A methionine on one helix of the target, an ictacalcin-like protein from Clupeocephala, lay where the three binding loops of a nanobody (VHH) converged. Around it were leucines and alanines, with a lysine and an aspartate close by.

Target sequence, possibly a single domain of the protein: MSLMSAMATLIKIFDDYAGKDGDASTLSNSEVKALLKKEFGAKCETASEKAQCDKMFADLDANGDGKVDFTEFVTLVAALTSLIKGSM

Starting nanobody sequence: QVQLVESGGGVVQTGDSLMLSCTVSGHTFGIFAIGWFRQTPRKQREFVAAIIPIINLAIYGNSVKGRFTVSRDNAKNMVYLRMNSLKPEDTAVYFCAVNRRLSPYVQRPEEYDYWGQGTQVTVSS

A model of the two together, with the target as the first chain:
Amino acid sequence: MSLMSAMATLIKIFDDYAGKDGDASTLSNSEVKALLKKEFGAKCETASEKAQCDKMFADLDANGDGKVDFTEFVTLVAALTSLIKGSM
Amino acid sequence: QVQLVESGGGVVQTGDSLMLSCTVSGHTFGIFAIGWFRQTPRKQREFVAAIIPIINLAIYGNSVKGRFTVSRDNAKNMVYLRMNSLKPEDTAVYFCAVNRRLSPYVQRPEEYDYWGQGTQVTVSS
């Protein structure tokens, strides 16, 4: 496993989720939730869980346009990776 | 606005167990991290434990790993800290705190927006 390979995988994952609703350069709210569920095991089913998932999306959507670009996605990954490492 | 109330503190003996509770009320949706910190009169707040519900992750300070367990009852908006094998060094005021923002720095007290009043834990020799 190389660092370049890991980074290419990150890009591919973003692109796979972002392509679903016609704007391949960004993630919608539903695409971020799908990504959180599948890649991180997040629960977004109950009202409380949905609010947490929506808050996560809102925190990433820096300009409030309802979309998350690749740079914002990388910020999420970095934060979660750091927390996961801290738990080891 | 989030309100936090700790309970369950008290005086115990070395080797005892104790469970602290934190009731989280008010605007409780969208919480990213719930942390436990402790403070003695002459020291800065020390990180004890945190839970990040969205990824079901618990993080512990080095001094309490293996002895303390943090857990959450989401339906009751309760967070618990079970403290086993207590030592005199665990004597402190224990605080729970809430961070509503995505952050990799959940061990830092300055990342938390809302704090409880604290509950005293005293561990006798």

Every structure and every effect on binding described here was computed, not measured. Residues were numbered sequentially along each chain rather than by an antibody convention. All edits were made in the nanobody, and each design was compared with the parent sequence, the best one obtained up to that point.

The first design changed L to M at position 102 in CDR3. The leucine had rested against target M56, L76 and A79, and its backbone had hydrogen-bonded to target D59. Predicted binding was far weaker, and the nanobody could not be placed reliably on the target. Methionine is also hydrophobic but is unbranched and more flexible, which suggested that shape mattered here.

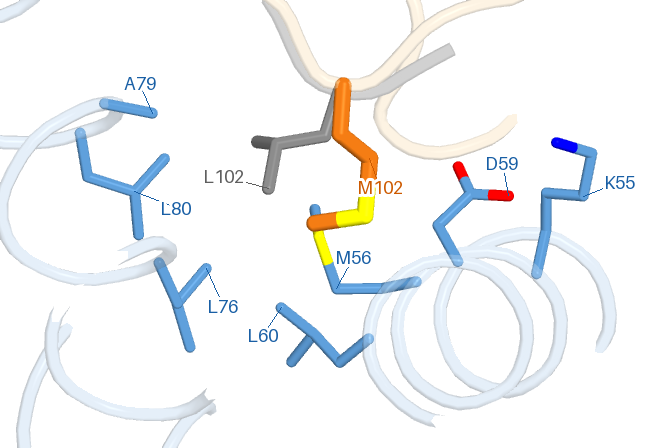
L to M at position 102, overlaid on the parent pose near target M56, D59, L76 and A79, with the old side chain gray, the new one orange and target residues blue. These views use one predicted model apiece and draw its polar contacts as dashes; the text follows the consensus of the predictions, so the two can differ.

In CDR2, I to T at position 55 replaced a side chain that only grazed target F40 and L80. This design scored far below the parent sequence and gave no dependable binding geometry. The light contacts did not explain so large a loss, although a hydroxyl may have been unwelcome beside these nonpolar residues.

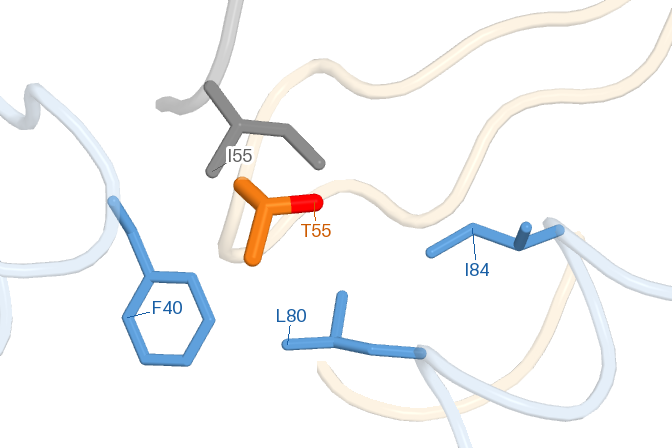
I to T at position 55, with target F40, L80 and I84.

Two CDR3 edits were then paired, L to I at position 102 and P to L at position 104. The leucine had contacted target M56, L76 and A79, and the proline had shared A79. The design was predicted to bind much more weakly. No trustworthy complex emerged, so neither edit could be singled out. Branching nearer the backbone and loss of the proline ring could each have altered the loop.

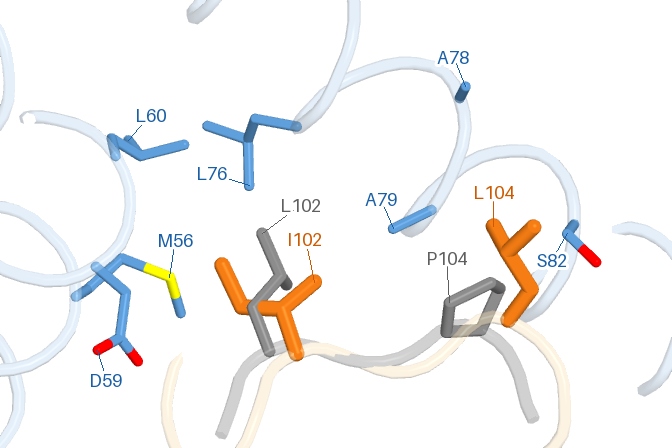
L to I at position 102 and P to L at position 104, with target M56, L76 and A79.

Another design combined F to Y at position 32, L to Y at position 57, I to L at position 59 and R to F at position 100. Binder F32 had touched target M56 and L83, while binder L57 and I59 had covered target L83 and S87, the former also reaching I84. The backbone of binder R100 had hydrogen-bonded to target K55. Predicted binding was much weaker, and the placement of the nanobody was uncertain. The tyrosines may have crowded target L83, but their effects were not isolated.

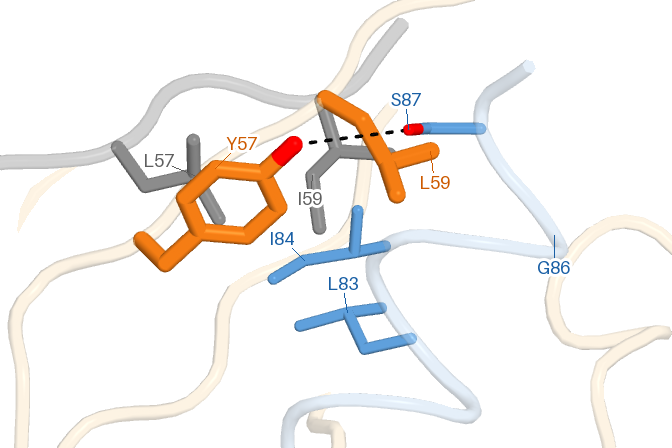
L to Y at position 57 and I to L at position 59, with target L83, I84, G86 and S87.

In CDR1, F to S at position 29 removed a ring that had leaned on target S48 and A51. The design was predicted to bind more tightly and became the parent sequence. The serine only brushed target A51, so added contact did not account for the gain. A bulky ring at this edge may have hindered the seating of the other loops.

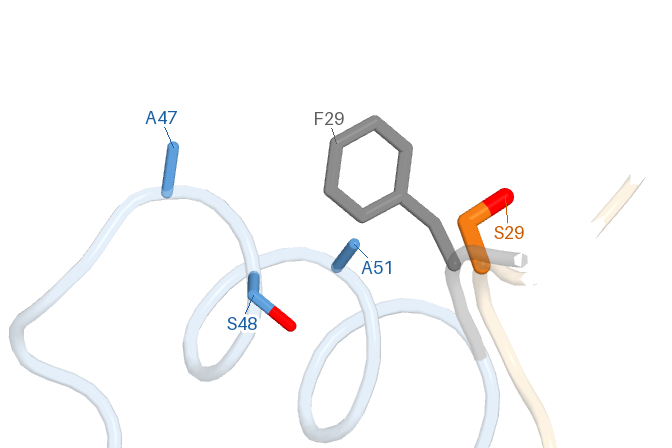
F to S at position 29, with target A47, S48 and A51.

With binder S29 retained, the next design changed L to M at position 57, L to F at position 102, P to A at position 104 and V to E at position 106. The first leucine had met target L83, I84 and S87, and the second target M56, L76 and A79. The proline had rested on target A79 and the valine on target L83. This combination scored far below the parent sequence, with no reliable arrangement of the two chains. A charge beside target L83 or an oversized ring at position 102 were plausible causes.

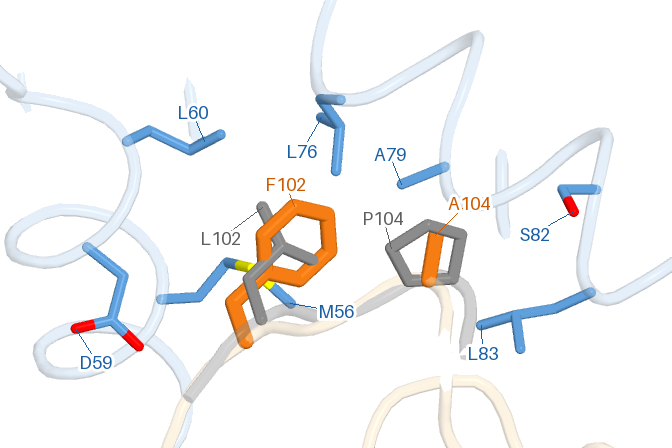
L to F at position 102 and P to A at position 104, with target M56, L76, A79 and L83.

G to D at position 30 was next paired with I to L at position 54. The glycine had lightly touched target Q52 and K55, and the isoleucine had sat against target C53 and M56. Predicted binding was essentially unchanged, and the parent sequence was kept. The aspartate lay against target K55, while the leucine retained target M56 and exchanged C53 for A42, apparently a roughly even trade.

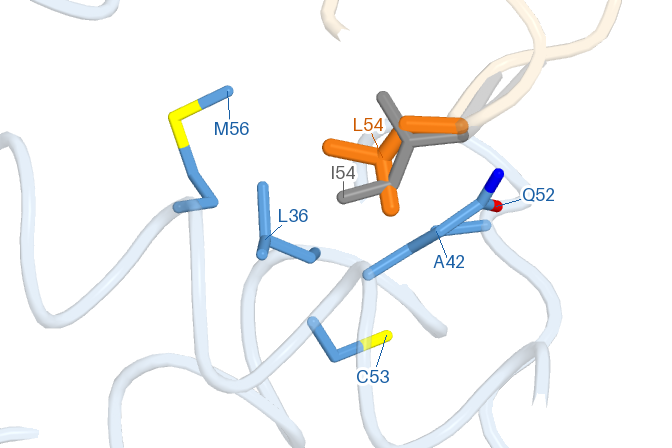
I to L at position 54, with target A42, Q52, C53 and M56.

The same two edits were then joined by A to Y at position 58 and Q to K at position 107. The alanine had skimmed target S87, and the glutamine had made no persistent contact. This design scored above the parent sequence, and all four edits were carried forward. Binder D30 again met target K55, and binder L54 now nestled among target A42, Q52, C53 and M56. The tyrosine and lysine only grazed target S87 and G86, respectively. Since the first pair alone had been neutral, the gain probably required at least one of the added edits, perhaps acting through loop positioning.

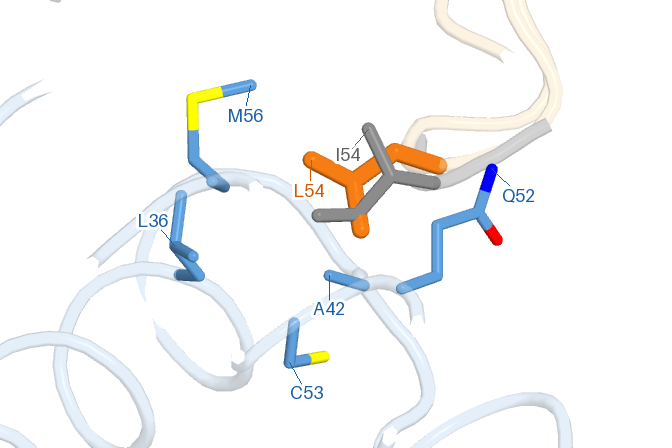
I to L at position 54, with target L36, A42, Q52, C53 and M56.

The following design changed L to F at position 54, R to Y at position 100, L to T at position 102 and V to T at position 106. The old residues had engaged, in order, the target patch around A42 and C53, target K55 through a backbone hydrogen bond, target M56, L76 and A79, and target L83. It was predicted to bind far more weakly. The phenylalanine reached target L36 and L80 and formed a backbone hydrogen bond with target K43. Binder T102 hydrogen-bonded to target D59 but gave up target L76 and A79, and binder I52 and I59 both lost target L83. The new interactions apparently did not compensate for the lost hydrophobic packing.

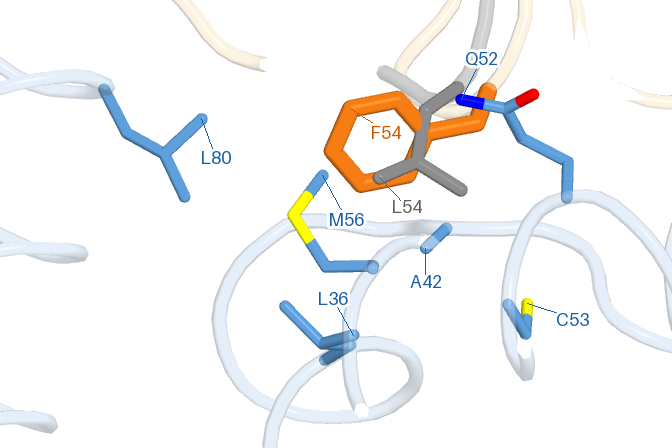
L to F at position 54, with target L36, A42, Q52, M56 and L80.

N to G at position 56 and N to R at position 99 replaced two asparagines that had no lasting contact with the target. Predicted binding was stronger, and both edits entered the parent sequence. Neither new residue made steady contact, so the contacts offered no explanation. Glycine may have eased a turn in CDR2, or arginine may have influenced CDR3 or the overall charge.

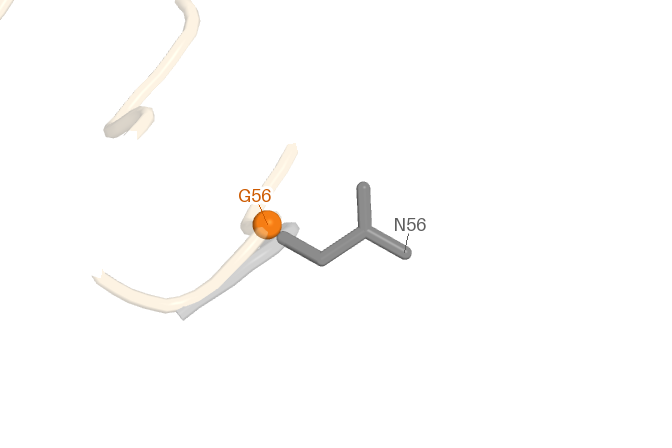
N to G at position 56, with no target residue near enough to be drawn.

P to L at position 104 was then made alone, at the proline resting on target A79. The design scored far below the parent sequence. Leucine still contacted target A79, which suggested that proline contributed by restraining the CDR3 backbone as well as by packing.

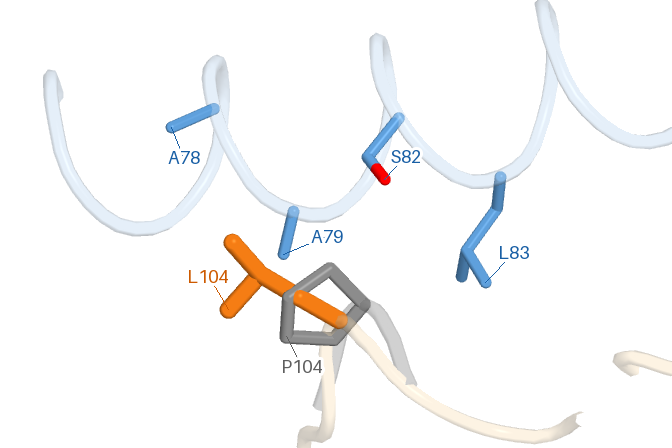
P to L at position 104, with target A78, A79, S82 and L83.

A further design changed I to Y at position 31, I to Y at position 52, P to I at position 104 and V to I at position 106. Binder I31 had brushed target K55, binder I52 and V106 had contacted target L83, and the proline had met target A79. Predicted binding was much weaker. The backbone of binder Y31 hydrogen-bonded to target Q52, and the new isoleucines extended to target A78 and S82. Binder F32, however, left target L83 and picked up target K55 and D59. That shift toward charged residues, or the loss of proline, may have outweighed the added contacts.

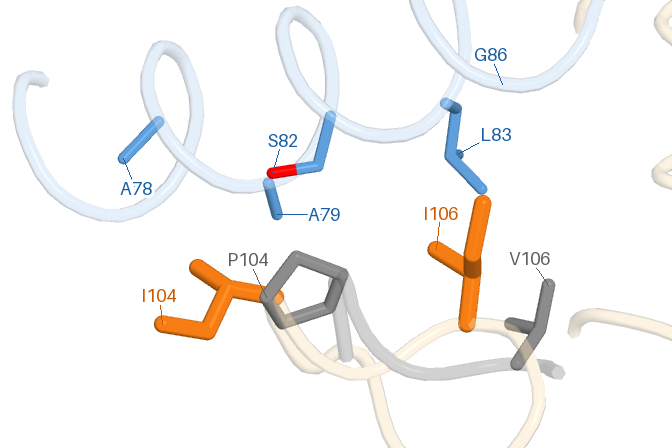
P to I at position 104 and V to I at position 106, with target A78, A79, S82 and L83.

On its own, I to L at position 59 altered a side chain lying against target L83 and S87. The design scored about level with the parent sequence and was not adopted. Leucine contacted target G86 and S87, suggesting some latitude at this end of the helix. The same edit was therefore unlikely to have been the main problem in the earlier combination.

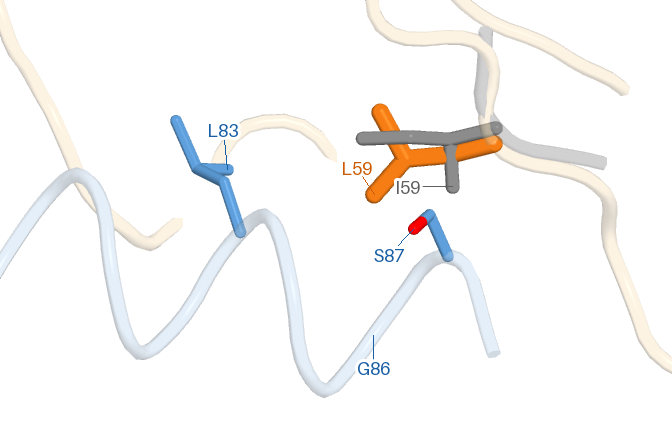
I to L at position 59, with target L83, G86 and S87.

L to I at position 102 was also made singly, where leucine had touched target M56, L76 and A79. This design was predicted to bind far more weakly. Isoleucine kept the same partners, so their identity did not explain the result. Its branch next to the backbone probably fitted the hollow or the loop conformation less well.

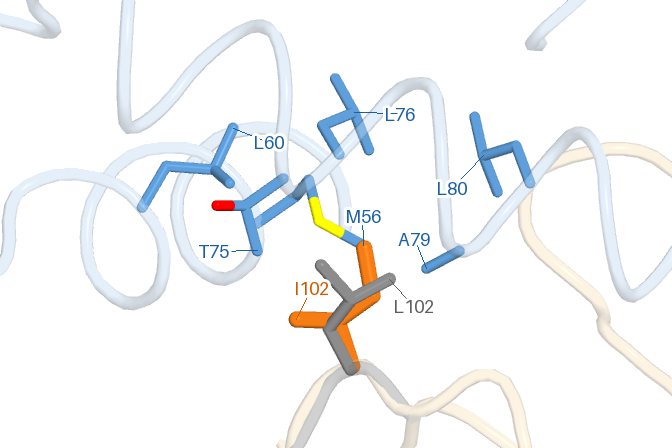
L to I at position 102, with target M56, L60, L76 and A79.

That edit recurred alongside I to L at position 52, R to E at position 100 and K to I at position 107. Binder I52 had contacted target L83, the arginine backbone had bonded to target K55, and the lysine had grazed target G86. The design scored far below the parent sequence. Positions 52 and 100 kept their partners, but binder I102 moved from target L76 and A79 toward D59 and L60. Binder F32 lost target L83, although binder I55 gained target F40 and L80. The edit at position 102 could have sufficed for the loss, leaving the others unresolved.

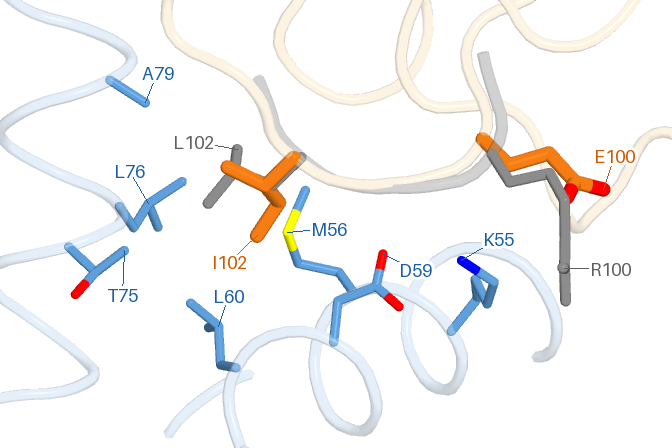
L to I at position 102 and R to E at position 100, with target K55, M56, D59 and L60.

In CDR2, P to E at position 53 replaced a residue in only glancing contact with target Q52. Predicted binding was far weaker. Glutamate touched target Q52 just as lightly, and binder L54 additionally reached target L36. These contacts did not explain the drop, which may have reflected lost loop rigidity or a charge near a hydrophobic patch.

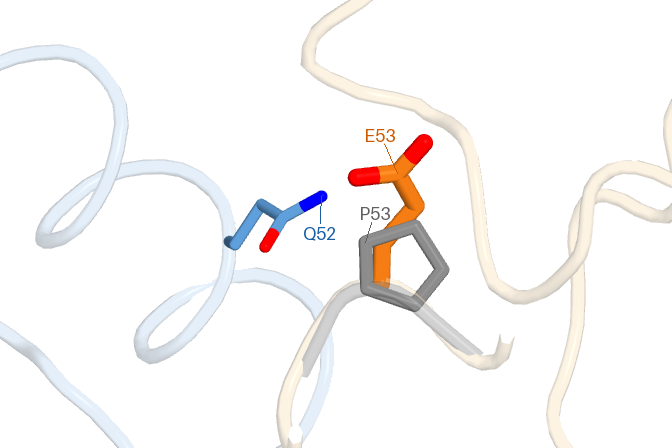
P to E at position 53, with target Q52.

The best design overall was the parent sequence established by the edits at positions 56 and 99. It differed from the start at binder S29, D30, L54, G56, Y58, R99 and K107. It was predicted to bind far more tightly than the starting nanobody, and its interface was modelled with confidence.

Final nanobody sequence: QVQLVESGGGVVQTGDSLMLSCTVSGHTSDIFAIGWFRQTPRKQREFVAAIIPLIGLYIYGNSVKGRFTVSRDNAKNMVYLRMNSLKPEDTAVYFCAVRRRLSPYVKRPEEYDYWGQGTQVTVSS

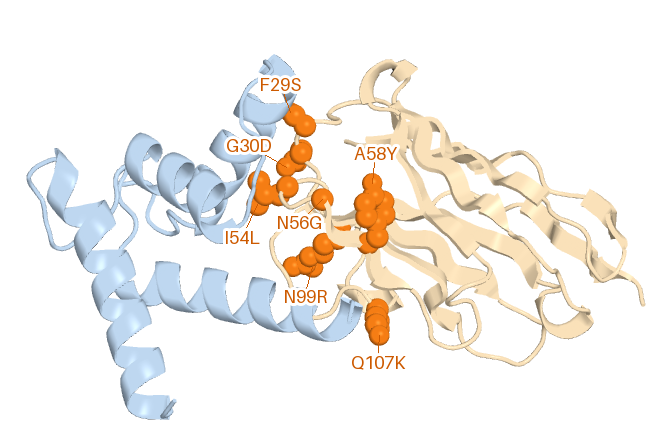
The whole final complex, with the target pale blue, the binder pale orange and side chains that differ from the start as orange spheres.

The predictions favored a binder that covered target M56 and the helical face from L76 to S87 with closely fitting hydrophobic side chains. Leucine at position 102 lay against target M56, L76 and A79, and even methionine or isoleucine scored far below it. Binder F32 spanned target M56, L80 and L83, while the aliphatic binder residues I52, L57, I59 and V106 surrounded target L83. Positions 54 and 59 appeared to accept either leucine or isoleucine. At the polar edge, target K55 formed a salt bridge with binder D30 and a hydrogen bond with the backbone at position 100, though neither contribution was isolated.

The predictions also favored serine over phenylalanine at position 29, isoleucine over threonine at position 55, and retention of the prolines at positions 53 and 104. They argued against putting polar groups into the hydrophobic patch, and against combinations of edits that gained contacts elsewhere while uncovering target L76, A79 or L83.